# Nanobody mutants against a coil-containing viral protein

A loop histidine, able both to pack and to hydrogen-bond, distinguished this site on a coil-containing protein from unclassified Caudoviricetes. All structures and binding changes described here were computational predictions, not observations.

Target sequence (possibly a single domain): MEDLDYVIMYIEQKLGTGAVMEMMDYIEDKKAEEIVMSKHYVVKDLTFSIVDNENLYYKSWDERYEVGNIEGMELTEHKGQAFKFPCHCDAHKFIEQNGLRGHCFVEEM

Starting nanobody: QVQLQESGGGLVAAGGSLRLSCAASGNVSGIVFMGWYRQAPGKERELVASITDDGNAIYADSVKGRFTISRDNAKNTVYLAMASLKPEDTAVYYCAAFGATEYGDYYTNNEIRGYWGQGTQVTVSS

Structure prediction before any mutation:
């Protein structure tokens, strides 16, 4: 039984089912708000972008290439098709693991 | 606002070596990276090597282990040491620099600001 289940049981016993229902409504509203307000992060490439003067974003990794080999990095000019990182830290870690610091940057969608 | 001047190209036999230089002048304070790109006849311009102001270098797979990029920040000059040259390395080599514009930085700008040299020919004879 999860810790939340114990809390819900306690609240229902002390404050009644109405209080639990109000709490659950509040939680659902906050979850929906978080989903709408959720941030995505993409990795913007500067090194290949300079050739065509276009914004290029990391899309996917070609698995034929080892981590750190820049030829494995597939790029797209369409920001909506870019790989979406759930936090800034994950996007930054991807950049560091591939030796791309200063050649690629994290951008919020 | 940035001017780039390449030097060091020429004709060399296969297996030989060359060293390219690229000096940056003008408004150089905002340069993030400098690098070398090349274009062979009938091909698109491609990355060769790029180095940031703090020395982080990346290389195209085709030149890894044979070419070394380096930078002298005091002179705003980047070098490409090319060894074990192959006929396939024959191209015009362009120096490039990327930097922030006067109106913003590269983190928030959807437009890329790049500066290019005129190019230097490298020809590797078989």
């Amino acid at each position: 039984m999860e810790d939340l289940d114990y809390v819900i049981m306690y609240i229902e016993q002390k404050l009644g089912t109405g209080a639990v229902m109000e709490m659950m409504d509040y939680i659902e509203d906050k979850k929906a708000e978080e989903i709408v307000m959720s941030k995505h992060y993409v990795v913007k490439d500067l090194t290949f972008s300079i050739v065509d003067n276009e914004n290029l974003y990391y899309k996917s990794w070609d698995e034929r290439y080892e981590v750190g080999n820049i030829e494995g990095m597939e790029l797209t000019e369409h920001k909506g098709q870019a790989f979406k990182f759930p936090c800034h830290c994950d996007a930054h870690k991807f950049i560091e693991q591939n030796g791309l610091r200063g050649h690629c940057f994290v951008e919020e969608m | 606002q940035v001017q780039l001047q390449e030097s060091g190209g020429g004709l060399v036999a296969a297996g030989g070596s060359l060293r390219l230089s690229c000096a940056a002048s003008g408004n150089v304070s905002g340069i993030v990276f400098m690098g070398w790109y090349r274009q062979a006849p009938g091909k698109e311009r491609e990355l060769v090597a790029s180095i940031t102001d703090d020395g982080n270098a990346i290389y195209a797979d085709s030149v890894k282990g044979r070419f070394t990029i380096s930078r002298d920040n005091a002179k705003n000059t980047v070098y490409l040491a090319m060894a074990s040259l192959k006929p396939e390395d024959t191209a015009v080599y362009y120096c490039a620099a990327f930097g922030a514009t006067e109106y913003g930085d590269y983190y928030t700008n959807n437009e890329i600001r790049g500066y290019w040299g005129q190019g230097t020919q490298v020809t590797v004879s078989s």

Numbering ran sequentially along each chain, without an antibody scheme. Mutated residues always belonged to the binder, and their contact partners to the target. The histidine, target H103, initially met binder CDR2, while CDR1, CDR3 and framework residues covered target L46, T47, I50 and V51.

## 1. F33S and T52H

F33 in CDR1 had packed on target L46, T47 and I50, and T52 in CDR2 on G102 and H103. The starting design was by far the better predicted binder. The mutant could not be placed confidently; serine may have removed hydrophobic cover, or histidine crowded the loop.

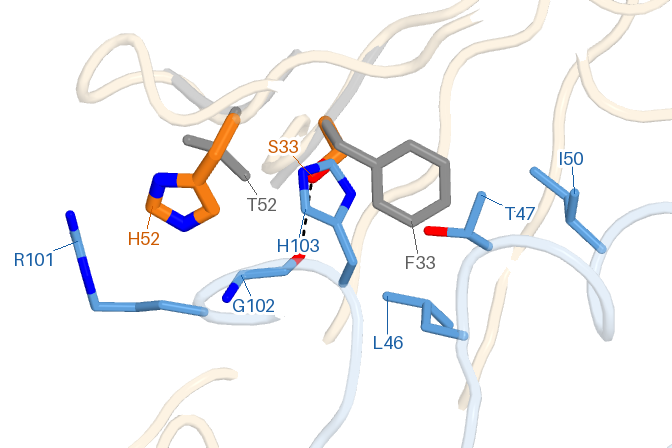
F33S and T52H near target L46, I50 and H103, with old side chains gray, new ones orange and target residues blue. The close-ups each come from a single predicted structure, whose polar contacts are dashed; the text counts only contacts that most of the models share.

## 2. I58M and E111D

I58 in CDR2 had rested against target T47, I70 and H103, whereas E111 in CDR3 lacked a steady partner. Predicted affinity was severely compromised, and no reliable pose emerged. Flexible methionine perhaps fitted less well than branched isoleucine.

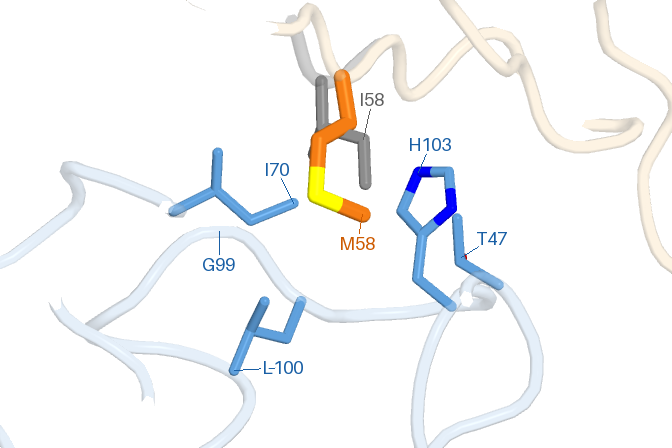
I58M beside target T47, I70 and H103.

## 3. V32W, Y106I, Y107W and N110Y

V32 in CDR1 had grazed target G102 and F105. In CDR3, Y107 had packed on F105, Y106 had brushed it, and N110 had brushed N55. In silico, affinity declined. W32 reached target L46 and W107 reached H88, but I106 and Y110 found no lasting partners. The loss of binder S50's hydrogen bond to H103, along with some packing, may have outweighed those gains.

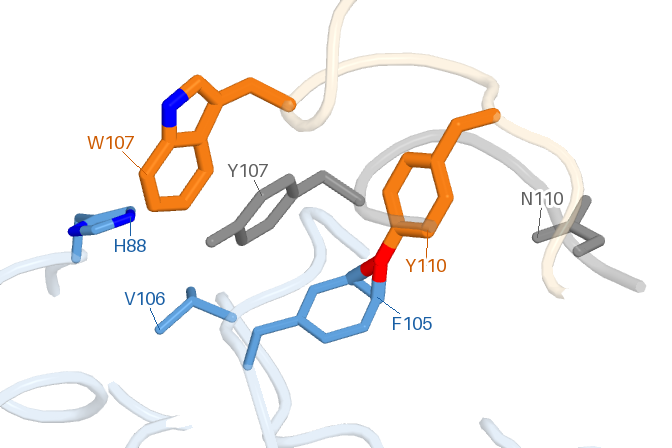
Y107W and N110Y with target H88, F105 and V106, the old binder laid onto the new pose.

## 4. F33L, T52S, F98Y and I112P

F33 had covered target L46, T47 and I50, and T52 had met G102 and H103. In CDR3, F98 had packed on L46 and I50, and I112 on S49, I50 and N53. Against the starting design, these mutations were predicted to make a better binder, and all were carried forward. L33 packed on target L46 and H103, S52 on G102 and P112 on N53, while Y98 kept both partners. Smaller side chains possibly eased the fit, though no mutation was isolated.

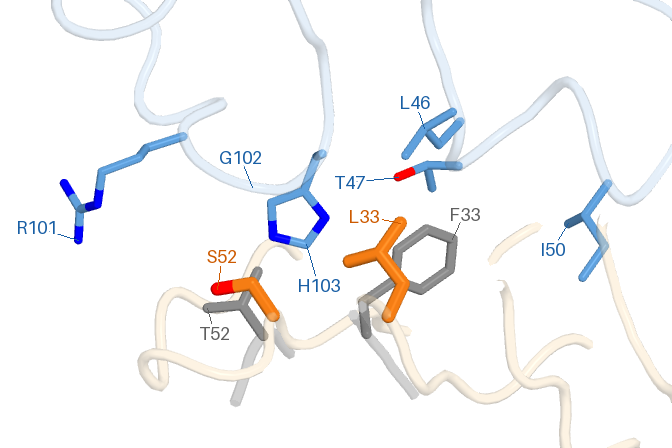
F33L and T52S near target L46, G102 and H103.

## 5. I51T, N56L, I58N and Y98K

In CDR2, I51 had skimmed target H103, I58 had packed on T47, I70 and H103, and N56 had hydrogen-bonded to H103 and the backbone of G99 and R101. Y98 had covered L46 and I50. Predicted binding deteriorated sharply, leaving no dependable pose. Leucine could not reproduce asparagine's side-chain bonds, and N58 and K98 probably suited their greasy surroundings poorly.

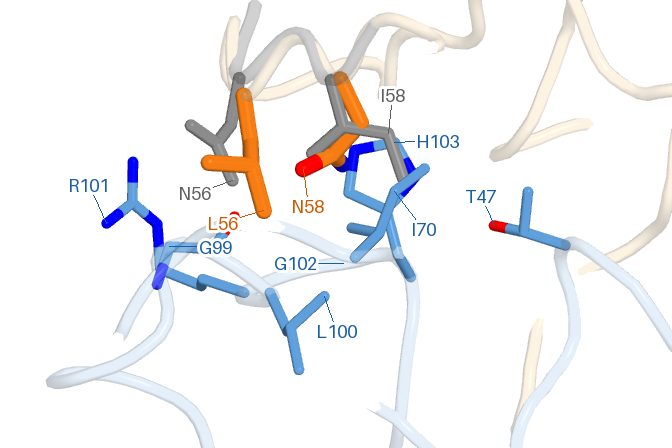
I58N and N56L near target I70, G99, R101 and H103, the mutant laid onto the earlier pose.

## 6. N56D, I58L, Y106D and G114A

N56 had bonded to the target's G99–H103 loop, and I58 had contacted T47, I70 and H103. In CDR3, Y106 had packed on F105 and G114 had grazed I50. Of the two designs, the running best was the far stronger predicted binder. The mutant's placement was uncertain. One plausible cause was that aspartate, unlike asparagine, could not donate side-chain hydrogen bonds to backbone carbonyls.

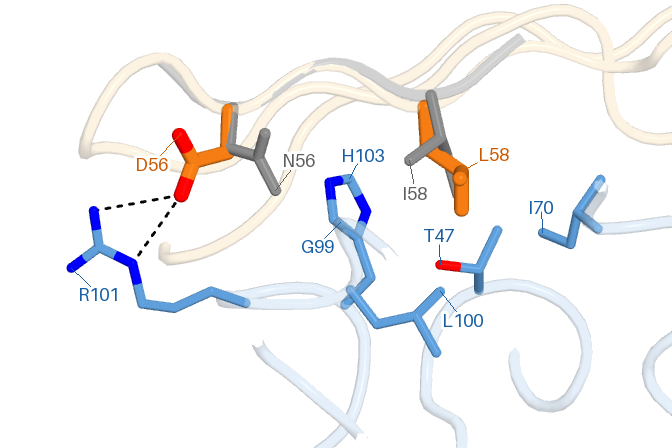
I58L and N56D beside target I70, G99, R101 and H103.

## 7. T108P and N110G

In CDR3, T108 had lightly touched target K44 and N55, and N110 had held no steady contact. Modelled affinity was compromised. Neither replacement engaged the target consistently, so contacts explained little; proline and glycine may have altered the loop's shape.

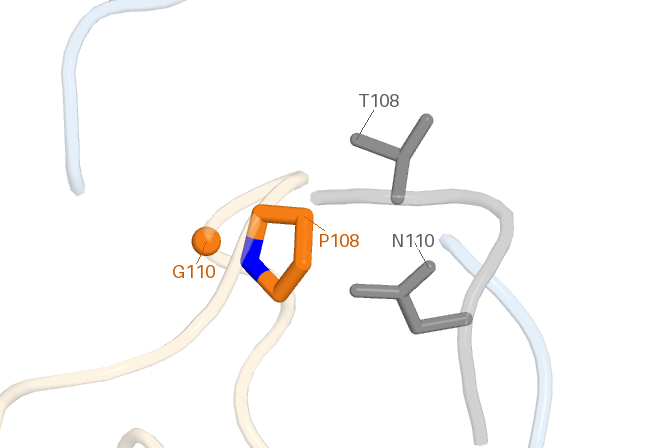
T108P and N110G, the old binder laid onto the new pose, with no target residue close enough to draw.

## 8. L33Y, N56K, Y98H and G114A

L33 had packed on target L46 and H103, and Y98 on L46 and I50. N56 had bonded to G99, R101 and H103, and G114 had brushed I50. Computed affinity fell far below that of the running best. In a shifted pose, Y33 met target T47, G102 and H103, K56 merely packed on G99, H98 kept only L46, and A114 met I50. New salt bridges, from binder D53 to target R101 and binder K64 to target E71, apparently could not offset the lost hydrogen bonds.

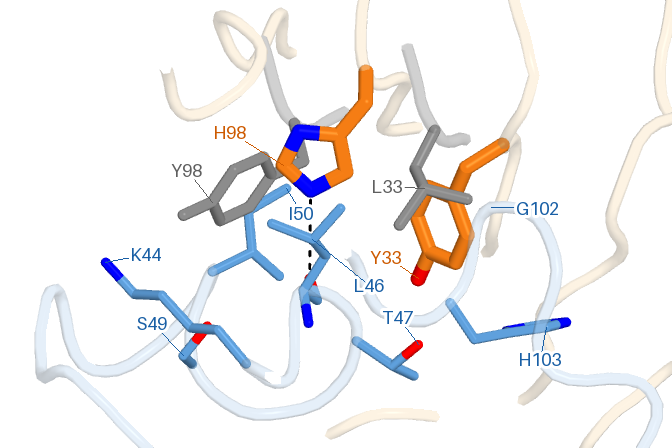
L33Y and Y98H near target L46, I50 and H103.

## 9. I51L, S52I, Y106W and Y107K

I51 had grazed target H103 and Y107 had grazed K44, while S52 had packed on G102 and Y106 on F105. The mutant was predicted to be a much poorer binder. L51 still skimmed H103 and K107 brushed F105, while I52 added H103 and W106 added L46. These contacts did not explain the decline, although isoleucine may have been too bulky beside the loop.

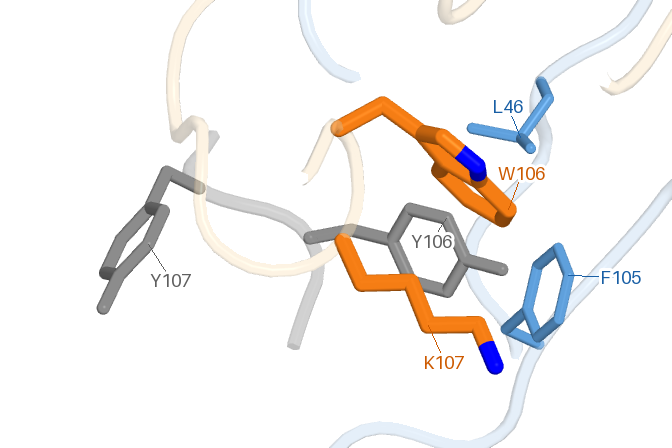
Y106W and Y107K with target L46 and F105, the old binder laid onto the new pose.

## 10. A96L and Y106M

In CDR3, A96 had scarcely reached target I50, and Y106 had lain on F105. Modelled binding deteriorated greatly. L96 packed on I50 and M106 on H88, but the pose shifted, separating binder L33 from target L46 and breaking binder N56's bond to G99. Extra bulk at 96 may have displaced the binder.

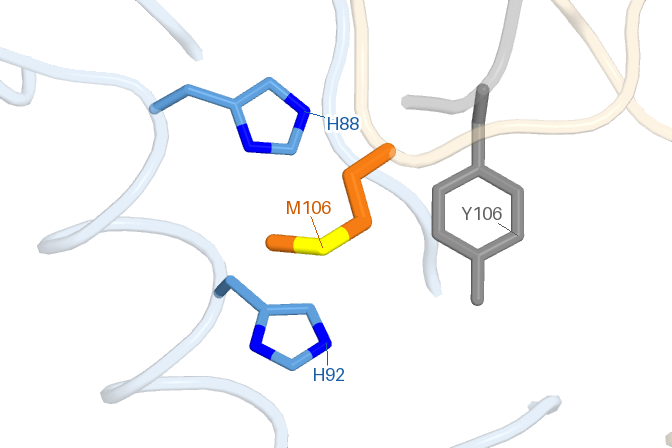
Y106M beside target H88 and H92, the old binder laid onto the new pose.

## 11. I58T and Y98E

I58 had contacted target T47, I70 and H103, and Y98 had covered L46 and I50. The prediction favored the running best over the mutant. T58 lost T47, whereas E98 kept both partners, probably at the cost of placing a charge against hydrophobic side chains.

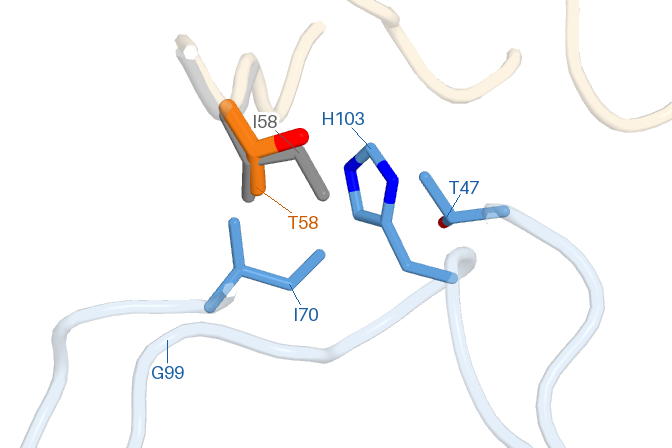
I58T near target T47, I70 and H103.

## 12. V32H and S50H

V32 had lacked a stable partner, while S50 in CDR2 had hydrogen-bonded to target H103. Predicted affinity was heavily compromised. H32 remained unengaged, and H50 packed on H103 without the bond, suggesting that this position needed a small polar group.

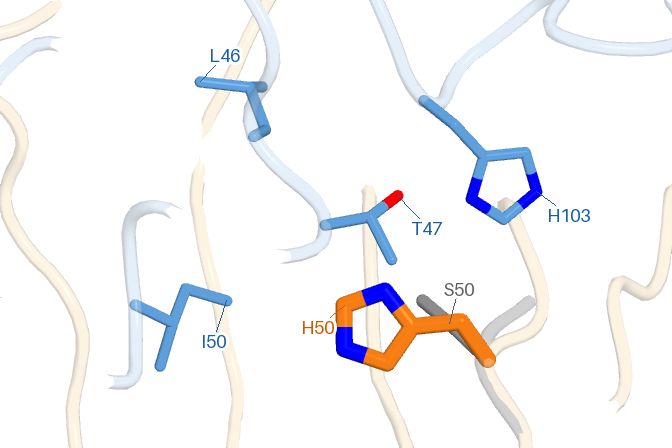
S50H beside target T47, I50 and H103.

## 13. L33I and Y98I

L33 had packed on target L46 and H103, and Y98 on L46 and I50. In silico, affinity improved over the running best, and both mutations were kept. Each isoleucine retained those partners, and I33 added G102, although binder I58 lost target I70 and binder W116 lost target V51. Compact, branched side chains seemingly suited the hydrophobic patch.

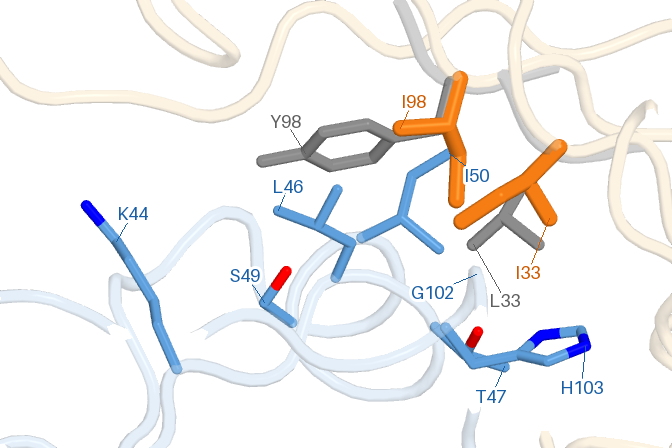
L33I and Y98I against target L46, I50, G102 and H103.

## 14. S50F, Y107V, N110Q and Y115D

S50 had bonded to target H103. In CDR3, Y107 had packed on K44, the N110 backbone had bonded to N55, and Y115 had grazed I50. A far poorer binder was predicted, with no trustworthy pose. Like histidine before it, phenylalanine at 50 replaced a small hydroxyl with a ring, making it a likely contributor.

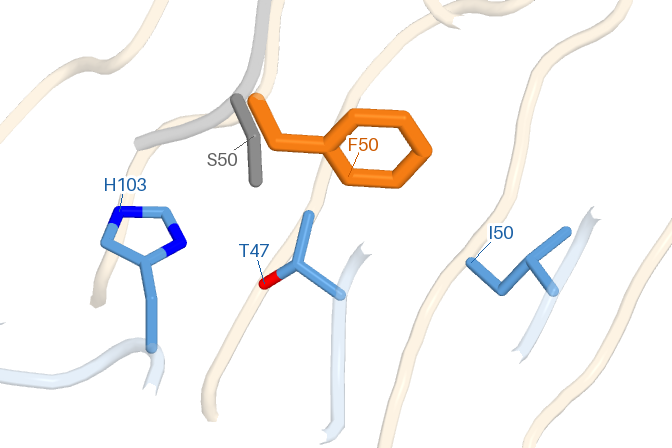
S50F near target T47, I50 and H103.

## 15. I51F and Y107V

I51 had only skimmed target H103, and Y107 had rested on K44. Predicted binding improved, and this mutant became the running best. F51 still skimmed H103, while V107 packed on L46 and F105. Binder E102 gained target F105, and binder D105 bonded to target H88. Valine perhaps let CDR3 settle closer, though F51 may also have helped. The result suggested that Y107V alone had not caused the previous mutant's decline.

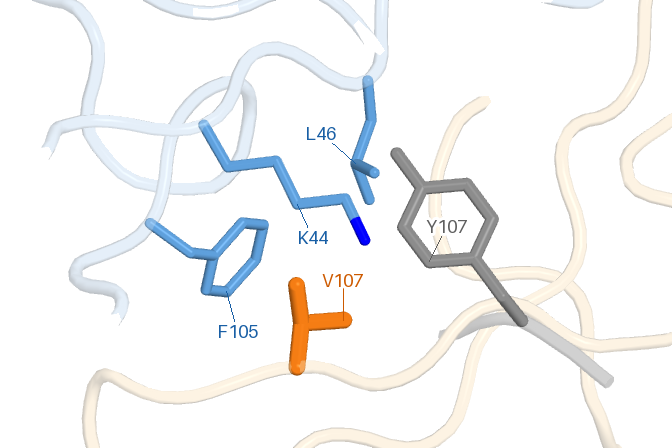
Y107V with target K44, L46 and F105, the old binder laid onto the new pose.

## 16. S52D and D54V

In CDR2, S52 had packed on target G102 and H103, and D54 had formed a salt bridge with R101. The running best was much the stronger predicted binder, and the mutant's pose remained unresolved. Valine could not keep the salt bridge, and aspartate may have fitted poorly against the loop.

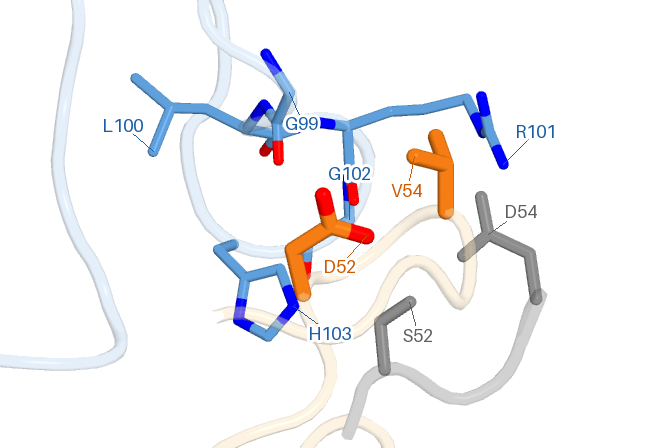
S52D and D54V near target R101, G102 and H103, the mutant laid onto the earlier pose.

## 17. D105V and V107L

D105 in CDR3 had hydrogen-bonded to target H88 and H92 and paired backbones with V106. Binder V107 had packed on L46 and F105. Computed affinity was compromised. V105 held no steady contact, L107 only brushed K44, L46, S49 and N55, and binder Y106 lost target H88 and V106. Removing the carboxylate probably loosened this part of CDR3.

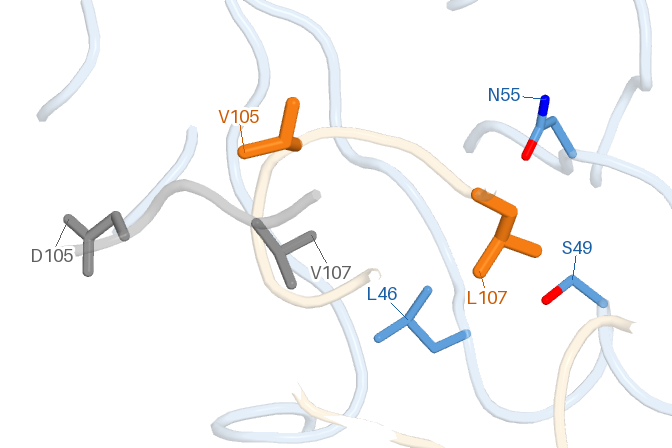
D105V and V107L with target L46, S49 and N55, the old binder laid onto the new pose.

## The best design and the target's preferences

Mutant 15 was the best overall, with a confidently modelled interface and far better predicted binding than the start. It carried F33I, I51F, T52S, F98I, Y107V and I112P.

Its sequence: QVQLQESGGGLVAAGGSLRLSCAASGNVSGIVIMGWYRQAPGKERELVASFSDDGNAIYADSVKGRFTISRDNAKNTVYLAMASLKPEDTAVYYCAAIGATEYGDYVTNNEPRGYWGQGTQVTVSS

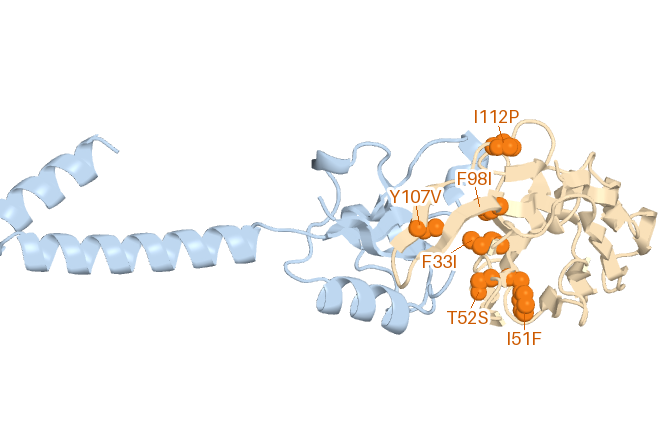
The final complex, with the target pale blue, the binder pale orange and side chains differing from the start as orange spheres.

The predictions favored branched hydrophobic residues at binder positions 33, 98 and 107, covering target L46, I50 and F105, and isoleucine at 58, against T47 and H103. Around the target's H103 loop, they favored serines at binder 50 and 52, asparagine at 56 for backbone hydrogen bonds, and aspartate at 54 opposite R101. Binder D105 supplied a polar anchor to target H88 and H92. Framework Y37, L47 and W116 of the binder, never mutated, covered target T47, F48, I50 and V51.

Because mutations came in groups, these preferences remained inferences. The predictions argued against rings at binder 50, bulk or charge at 52, charge at 98, and replacing N56 or I58. They also discouraged trading established hydrogen bonds for additional packing.